The target was a Paenibacillus antitoxin Xre/MbcA/ParS-like toxin-binding domain-containing protein, possibly just one domain of it: MELDVFLKAYKEENWKDYLEFCRGANVDYKTQLGEITLPEDIAVVLCYRFGENEATKWLHKQVPALGNIQPKELLSNERGQNILRAVLMRLPD

The starting binder was an antibody Fv: VH: QVQLVESGGGVVQPGRSLRLSCAASGFTFSEKAMHWVRQAPGKGLEWVAIIRFRRNRKYYADSVKGRFTISRDNSKNTLHLQMNSLRAEDTAIYYCARDTFIELGGDSYYVIDVWGQGTTVTVSS VL: QSVLTQPPSVSEAPRQRVTISCSGSSSNIGGYYINWYQQFPGKAPKLLIYYNNKRPSGVSDRFSGSKSGTSASLAISGLQSEDEAYYYCAARKRFYFRVVFGGGTKLTVL

Co-folded model of the target and the binder:
């Protein structure tokens, strides 16, 4: 229910703009963070936002804004991945 | 009361350096991105640089890239602008400005909401 | 890249309404949100309108903003002599750090 707010706010064109911005920063990224395999676009943004080590930690945290689920749980399907994309666009930076 | 106070401006010859400072008070400085914005005499506003707070990422206008360095000292609530290789076109009032993150419904964005009084830099022979 | 065009000056009589335009160098400022700043001579800019049409606390409802796909406008109703100032639009793309300022408009109240 709370997660549907993020999905409702998600717009693919905004994500593509944000991804382009993050790629422009030319930050190193990995699509494999520990045991977690990430879609490339999410890996780019995550490593831009957190760096590799803190991104790995964040994926395992119970995040209150997500109803105390771990962000890695959202990776299992496209709906969850879009929720994660929306969340990454809304975090203060 | 939120306040930003710039200092360090002056008159210098082309090719020289200046370092500007901005003292911040009345808010949690370490949680805000900060900008420098300048205004040449009789001209409009021109964005110069931003420093973010989470990873201290820095971004510059093309006109100053490679010559200017933005930095911050969160322990002293100060923002700095190191200006090297100054040119006549760098002559301006330099403003320190606070960037605020706003969330409205399903959208979010940044806005410059507080400005300092400015400090004047004049580059002439 | 993007250039924001404003008229260099506008003037209007007291108690009338004036509109200041802000348009992109391309035909579309879609994907951008517009802020407006008021600047009195010798003073720092002050945030007047944000997110196209929102007013900060303490800003009179005589000031209003709007945005279409091709331009944005600041409207000032009930003009007063203390409204004489420079007005700048500023465009910001969501997530981007860069701020693009318009050239500014000098408002004179005759």
């Amino acid at each position: 229910m709370e997660l549907d707010v993020f999905l409702k706010a998600y717009k693919e064109e905004n994500w593509k703009d944000y991804l382009e911005f993050c790629r422009g920063a030319n930050v190193d990224y990995k699509t494999q963070l520990g045991e977690i395999t990430l879609p490339e676009d999410i890996a780019v943004v995550l490593c831009y936002r957190f760096g590799e080590n803190e991104a790995t930690k964040w994926l395992h945290k119970q995040v209150p804004a997500l109803g105390n689920i771990q962000p890695k749980e959202l990776l299992s399907n496209e709906r969850g991945q879009n929720i994660l994309r929306a969340v990454l666009m809304r975090l203060p930076d | 009361q939120v306040q930003l106070v710039e200092s360090g401006g002056g008159v210098v010859q082309p090719g020289r350096s200046l370092r500007l400072s901005c003292a911040a008070s009345g808010f949690t400085f370490s949680e805000k991105a900060m900008h420098w914005v300048r205004q040449a005499p009789g001209k409009g506003l021109e964005w110069v640089a931003i420093i973010r707070f989470r990873r201290n990422r820095k971004y510059y206008a093309d006109s100053v890239k490679g010559r200017f360095t933005i930095s911050r000292d969160n322990s002293k609530n100060t923002l700095h602008l190191q200006m090297n290789s100054l040119r006549a076109e760098d002559t301006a009032i330099y403003y320190c400005a606070r960037d605020t993150f706003i969330e409205l419904g399903g959208d979010s964005y940044y806005v410059i909401d507080v400005w300092g009084q400015g400090t004047t830099v004049t580059v002439s022979s | 890249q993007s250039v924001l065009t404003q008229p260099p000056s506008v003037s209007e009589a007291p108690r009338q309404r004036v509109t200041i335009s802000c348009s992109g160098s391309s035909s579309n400022i879609g994907g951008y949100y517009i802020n407006w700043y008021q600047q009195f001579p010798g003073k720092a800019p002050k945030l007047l309108i944000y997110y196209n049409n929102k007013r900060p606390s303490g800003v009179s409802d005589r000031f209003s903003g709007s945005k279409s796909g091709t331009s944005a406008s600041l409207a000032i109703s009930g003009l007063q002599s203390e409204d004489e100032a420079y007005y700048y639009c500023a465009a910001r793309k969501r997530f981007y750090f860069r701020v693009v300022f318009g050239g500014g408009t000098k408002l004179t109240v005759l």

Binder residues are marked HC (heavy chain) or LC (light chain) and numbered sequentially along each chain. Unmarked residues belong to the target. All structures and binding effects here were computed, not measured.

The site combined helical residues with the target's tail, which ended in P92 and D93. CDR-H2 lay against F21, Y48 to F50 and the tail, CDR-H3 reached R90 and the tail, and CDR-L3 covered N14, D17, Y18, F21 and M89. Each mutant was made from, and compared with, the baseline, meaning the best design so far.

The first mutation, HC Y110R, replaced a CDR-H3 tyrosine that hydrogen-bonded to the backbone of D93. With it in place, the binder was predicted to bind worse. The mutant could not be placed reliably on the target, so the cause remained unclear.

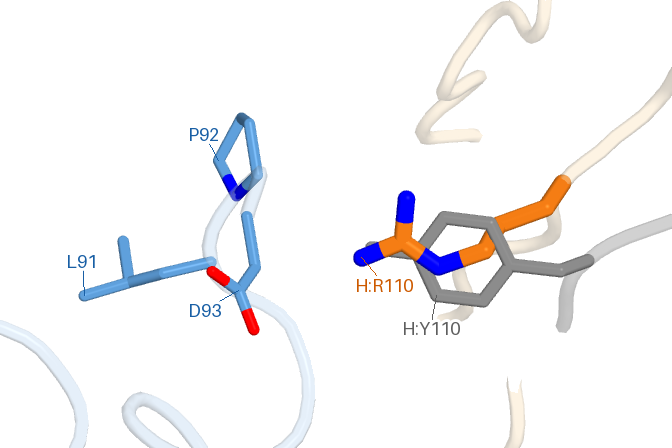
HC Y110R beside L91, P92 and D93, with the old side chain gray, the new one orange and target residues blue. These views use one predicted model apiece and draw its polar contacts as dashes; the text follows the consensus of the predictions, so the two can differ.

HC R57, in CDR-H2, rested against Y48 and hydrogen-bonded to its backbone. The HC R57E mutant was expected to bind less avidly than the baseline. Its pose was uncertain, but glutamate cannot donate hydrogen bonds as arginine does, and it may also have been repelled by nearby D93.

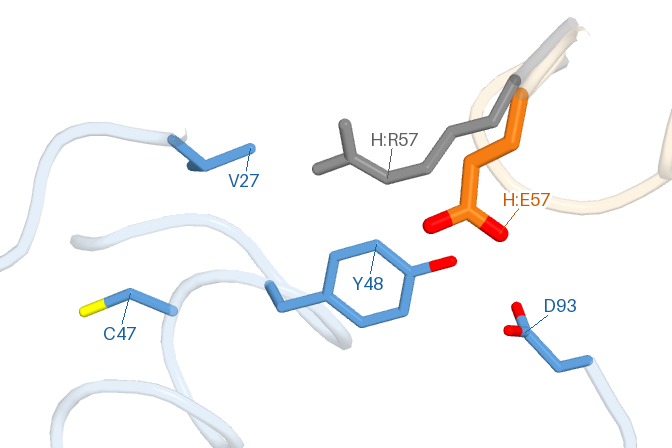
HC R57E, laid onto the earlier design's pose, with V27, C47, Y48 and D93.

LC Y96G removed a CDR-L3 ring that lay against F21. Predicted affinity stood about level with the baseline. The glycine only grazed F21, and LC K93 lost its packing and salt bridge with D17, suggesting that these contacts contributed little. The baseline was kept.

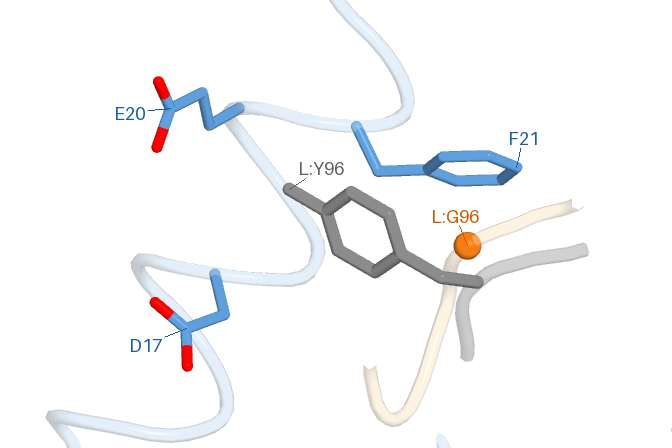
LC Y96G with D17, E20 and F21.

HC Y110S shortened the side chain that bonded to the D93 backbone. In the model, it yielded a binder roughly equivalent to the baseline and was not adopted. Serine made no lasting contact, and LC K93 no longer packed against D17. The tyrosine's hydrogen bond seemed dispensable.

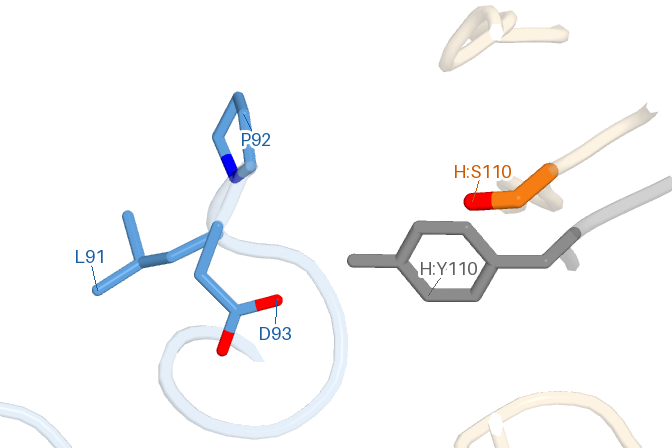
HC Y110S with L91, P92 and D93.

LC F97H exchanged another CDR-L3 ring on F21 for a smaller, more polar one. It was predicted to benefit binding and entered the baseline. Histidine scarcely reached F21, while HC R55 gained packing against R49. HC R52 lost its hydrogen bond to Y48, and LC K93 its contacts with D17. These shifts did not readily explain the gain.

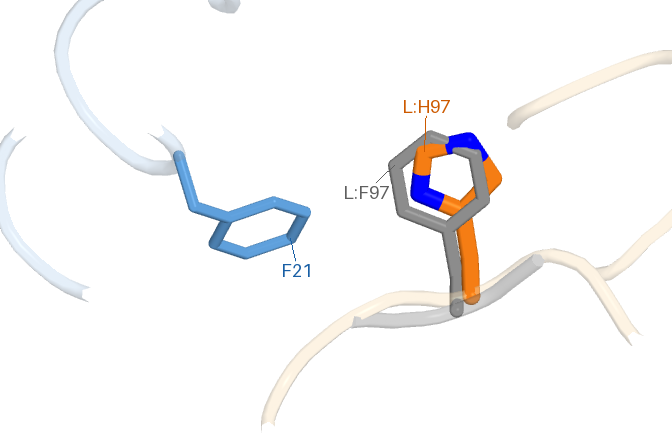
LC F97H beside F21.

The next mutant paired HC S108N with LC F95V. The CDR-H3 serine had hydrogen-bonded to the M89 backbone, and the CDR-L3 phenylalanine had nestled against Y18 and M89. With both mutations in place, the binder was predicted to bind far worse. No dependable pose emerged. Valine may have underfilled a hydrophobic patch, but the two effects could not be separated.

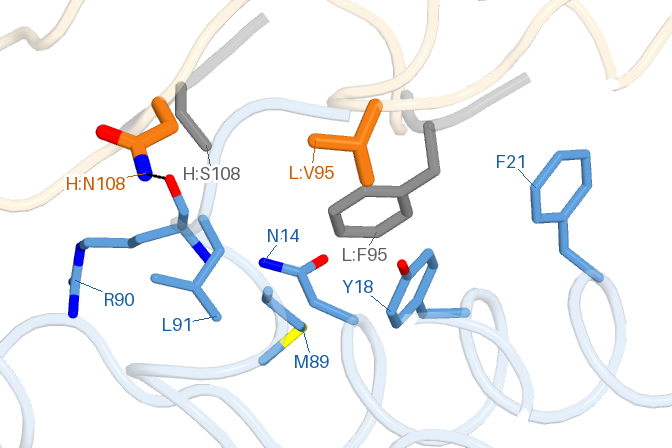
LC F95V and HC S108N with N14, Y18, F21, M89, R90 and L91.

HC R55V came with LC Y96S. The CDR-H2 arginine had stretched along R49 and F50 and bonded to the F50 backbone, while the tyrosine had touched F21. This mutant was expected to bind less avidly than the baseline, and its position was unresolved. Since glycine had been tolerated at LC 96, losing the arginine was the likelier cause, though unproven.

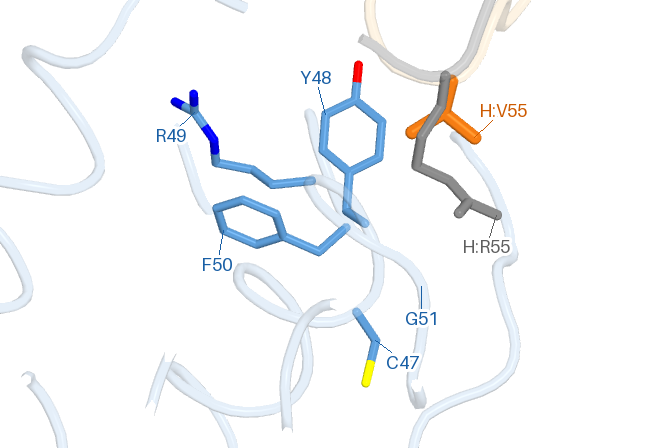
HC R55V with C47, Y48, R49, F50 and G51.

HC R57K was also combined with LC Y96S, altering the residues that met Y48 and F21, respectively. Predicted affinity fell far below the baseline, again without a trustworthy pose. Lysine keeps the charge but lacks arginine's flat guanidinium group, which may have mattered against Y48. The serine could have contributed too.

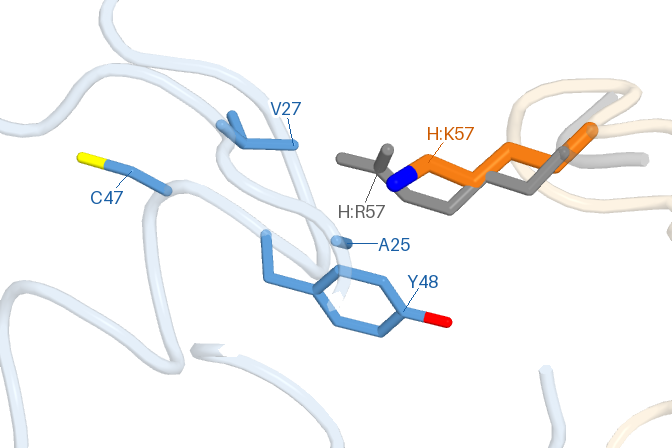
HC R57K with A25, V27, C47 and Y48.

HC R54I changed a CDR-H2 arginine that touched F50, bonded to the P92 backbone and sat close to R49. It yielded a tighter binder in the model and was carried forward. Isoleucine packed against D93 and hydrogen-bonded to it through its own backbone, while HC R55 switched its backbone partner from F50 to C47. Removing a positive charge beside R49 probably relieved repulsion.

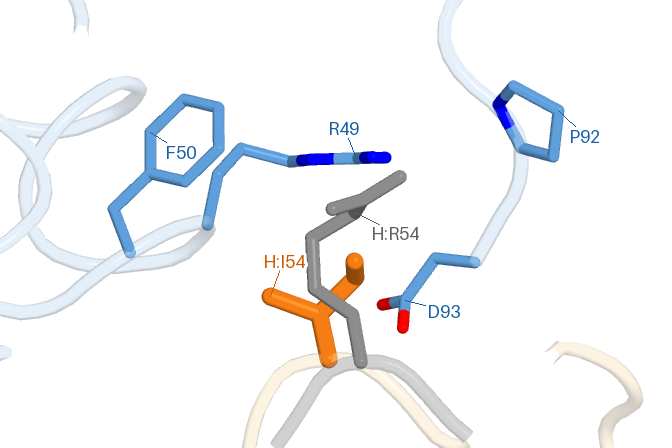
HC R54I with R49, F50, P92 and D93.

HC Y110R was then tried with LC Y96A. The HC tyrosine had been packing against D93 and bonding to its backbone, and the LC tyrosine still met F21. The pair was predicted to be beneficial, and both joined the baseline. The arginine formed a salt bridge with D93, and the alanine left F21 almost untouched. LC H97 settled against F21, HC R57 reached A25, and HC R55 returned from C47 to F50. HC I54 and HC Y59 lost hydrogen bonds to D93 and Y48, respectively. Because HC Y110R alone had fared worse earlier, any benefit from its salt bridge apparently depended on the alanine or the intervening mutations.

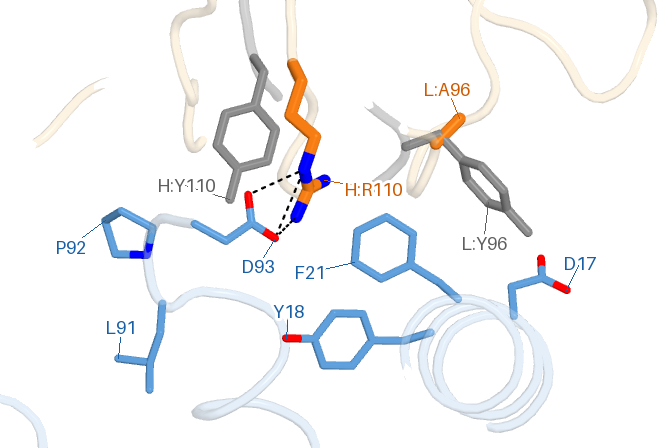
HC Y110R and LC Y96A with D17, Y18, F21, L91, P92 and D93.

HC Y59, in CDR-H2, now only brushed A25 and Y48. With HC Y59G in place, the binder was predicted to bind about the same, and the baseline stayed. Glycine made no stable contact. HC F53 gained a backbone-to-backbone hydrogen bond with D93, while HC R52 lost its bond to that backbone, and HC R55 and HC R57 slipped off R49 and A25. The ring seemed to have been peripheral.

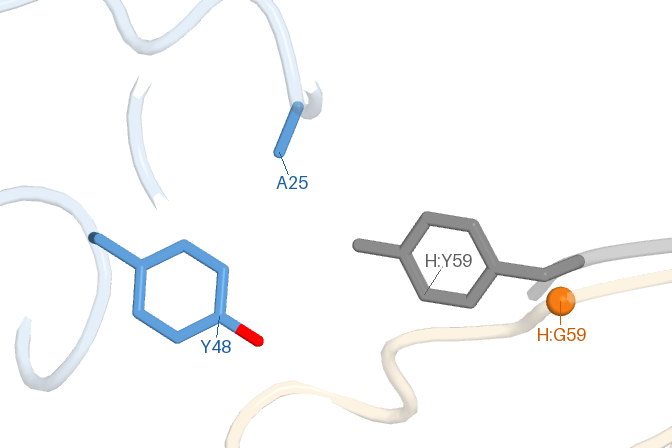
HC Y59G with A25 and Y48.

HC G105E and HC G106Y replaced adjacent CDR-H3 glycines, the first by then without a steady contact and the second just skimming A9 and R90. The mutant was expected to bind more avidly and became the baseline. The tyrosine packed against K8 and A9, the backbones of HC E105 and HC L104 hydrogen-bonded to R90, and LC R94 gained packing against N14. Added contact area and a less flexible loop may both have helped, but neither mutation was tested alone.

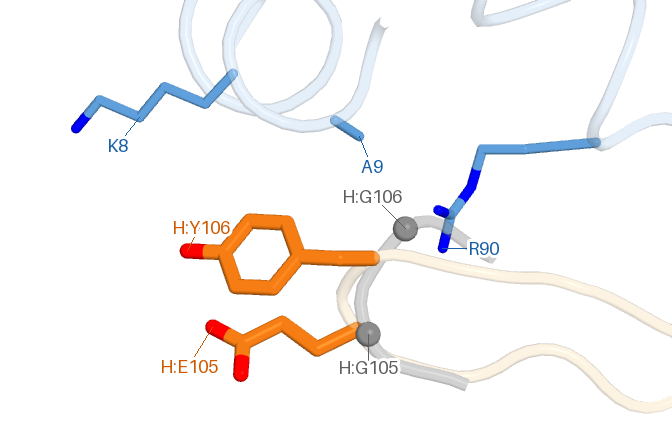
HC G106Y and HC G105E with K8, A9 and R90.

HC R52T and HC E103Q each altered a charge pair. The CDR-H2 arginine had held D93 through packing, a salt bridge and a backbone hydrogen bond, and the CDR-H3 glutamate had packed and salt-bridged with R90. Predicted affinity stood far below the baseline. Threonine hardly reached D93, whereas glutamine still hydrogen-bonded to R90. HC D107 replaced HC E105 as a backbone partner of R90, and packing against Y48 and A25 was reduced. The lost grip on D93 was a plausible cause.

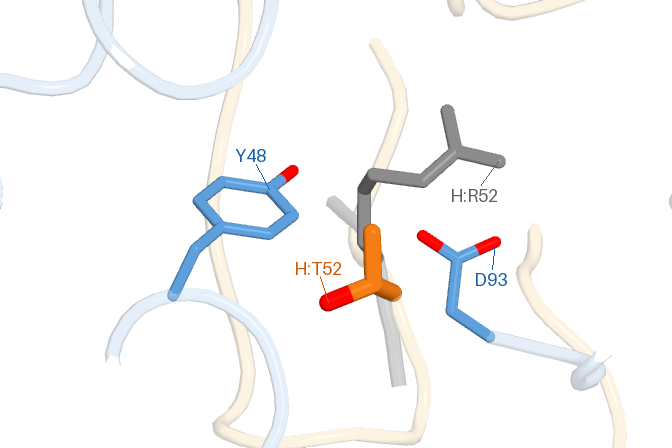
HC R52T with Y48 and D93.

HC E103Q was next paired with HC S108V, changing the salt bridge to R90 and the hydrogen bond to the M89 backbone. The pair yielded a modelled binder about equivalent to the baseline and was not kept. Glutamine bonded to the R90 backbone and valine packed against R90, although HC E105 lost its bond there. The new contacts may have offset the old.

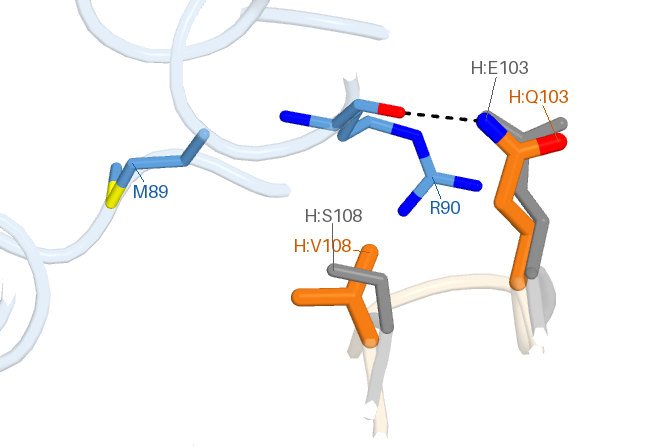
HC S108V and HC E103Q with M89 and R90.

HC R55S shortened the arginine that lay along R49 and F50 and bonded to the F50 backbone. It was predicted to be strongly detrimental. Serine made no persistent contact, HC I54 came away from Y48, and LC F95 from N14. As the valine-containing mutant had hinted, this position seemed to need arginine's reach and hydrogen bonding.

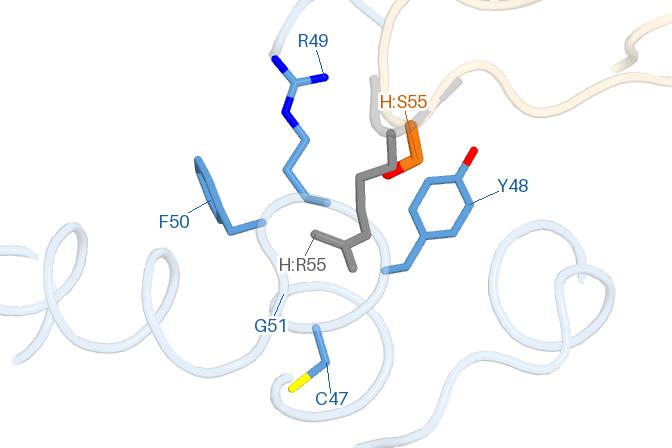
HC R55S with C47, Y48, R49, F50 and G51.

HC E103Q alone neutralized the glutamate that packed and paired with R90. With it in place, the binder was predicted to bind about as well as the baseline, which was retained. Glutamine bonded to the R90 backbone, and HC I54 lost its packing against Y48. The charge therefore seemed optional, pointing to HC R52T as the main cause of that earlier pair's large drop.

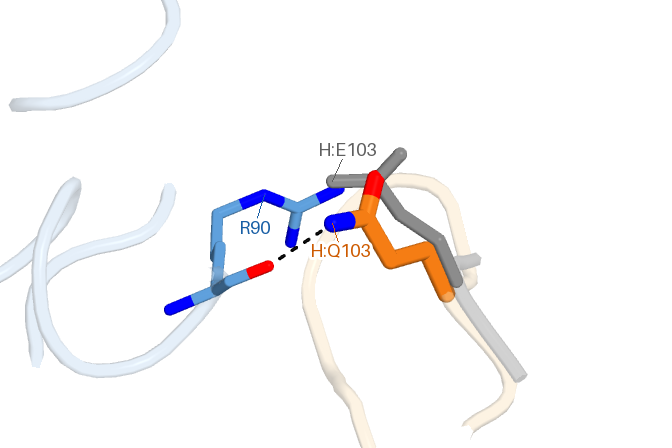
HC E103Q beside R90.

The best design carried HC R54I, HC G105E, HC G106Y, HC Y110R, LC Y96A and LC F97H. It had a confidently modelled interface and was predicted to bind far better than the starting Fv: VH: QVQLVESGGGVVQPGRSLRLSCAASGFTFSEKAMHWVRQAPGKGLEWVAIIRFIRNRKYYADSVKGRFTISRDNSKNTLHLQMNSLRAEDTAIYYCARDTFIELEYDSYRVIDVWGQGTTVTVSS VL: QSVLTQPPSVSEAPRQRVTISCSGSSSNIGGYYINWYQQFPGKAPKLLIYYNNKRPSGVSDRFSGSKSGTSASLAISGLQSEDEAYYYCAARKRFAHRVVFGGGTKLTVL

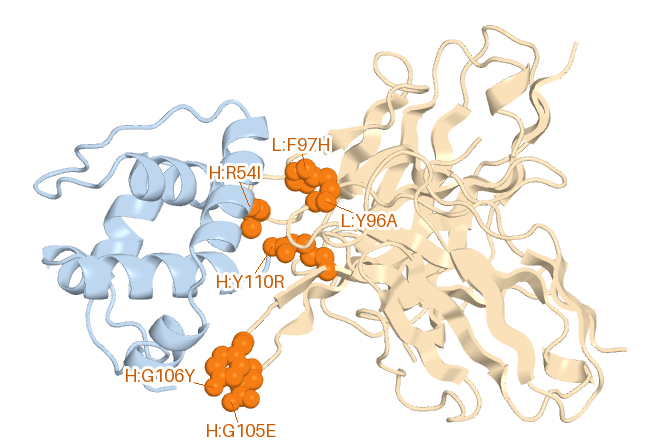
The final complex, with the target pale blue, the binder pale orange and side chains that differ from the start as orange spheres.

Overall, the predictions favored arginines at HC 52 to pair with D93, at HC 55 to reach the F50 backbone, and probably at HC 57 to lie against Y48. Between them, beside R49, HC 54 did better with a hydrophobic side chain than with a positive one. Arginine at HC 110 suited D93 only in the later setting.

In CDR-H3, the favored design offered R90 backbone hydrogen bonds and covered K8 and A9 with the aromatic HC Y106, while HC 103 accepted either glutamate or glutamine. In CDR-L3, histidine was preferred to phenylalanine at LC 97, and LC F95 looked worth keeping against Y18 and M89, though it was never changed alone. Large rings seemed unnecessary at LC 96 and HC 59. The predictions argued chiefly against shortening HC R52 or HC R55, reversing the charge of HC R57, and placing a positive charge at HC 54.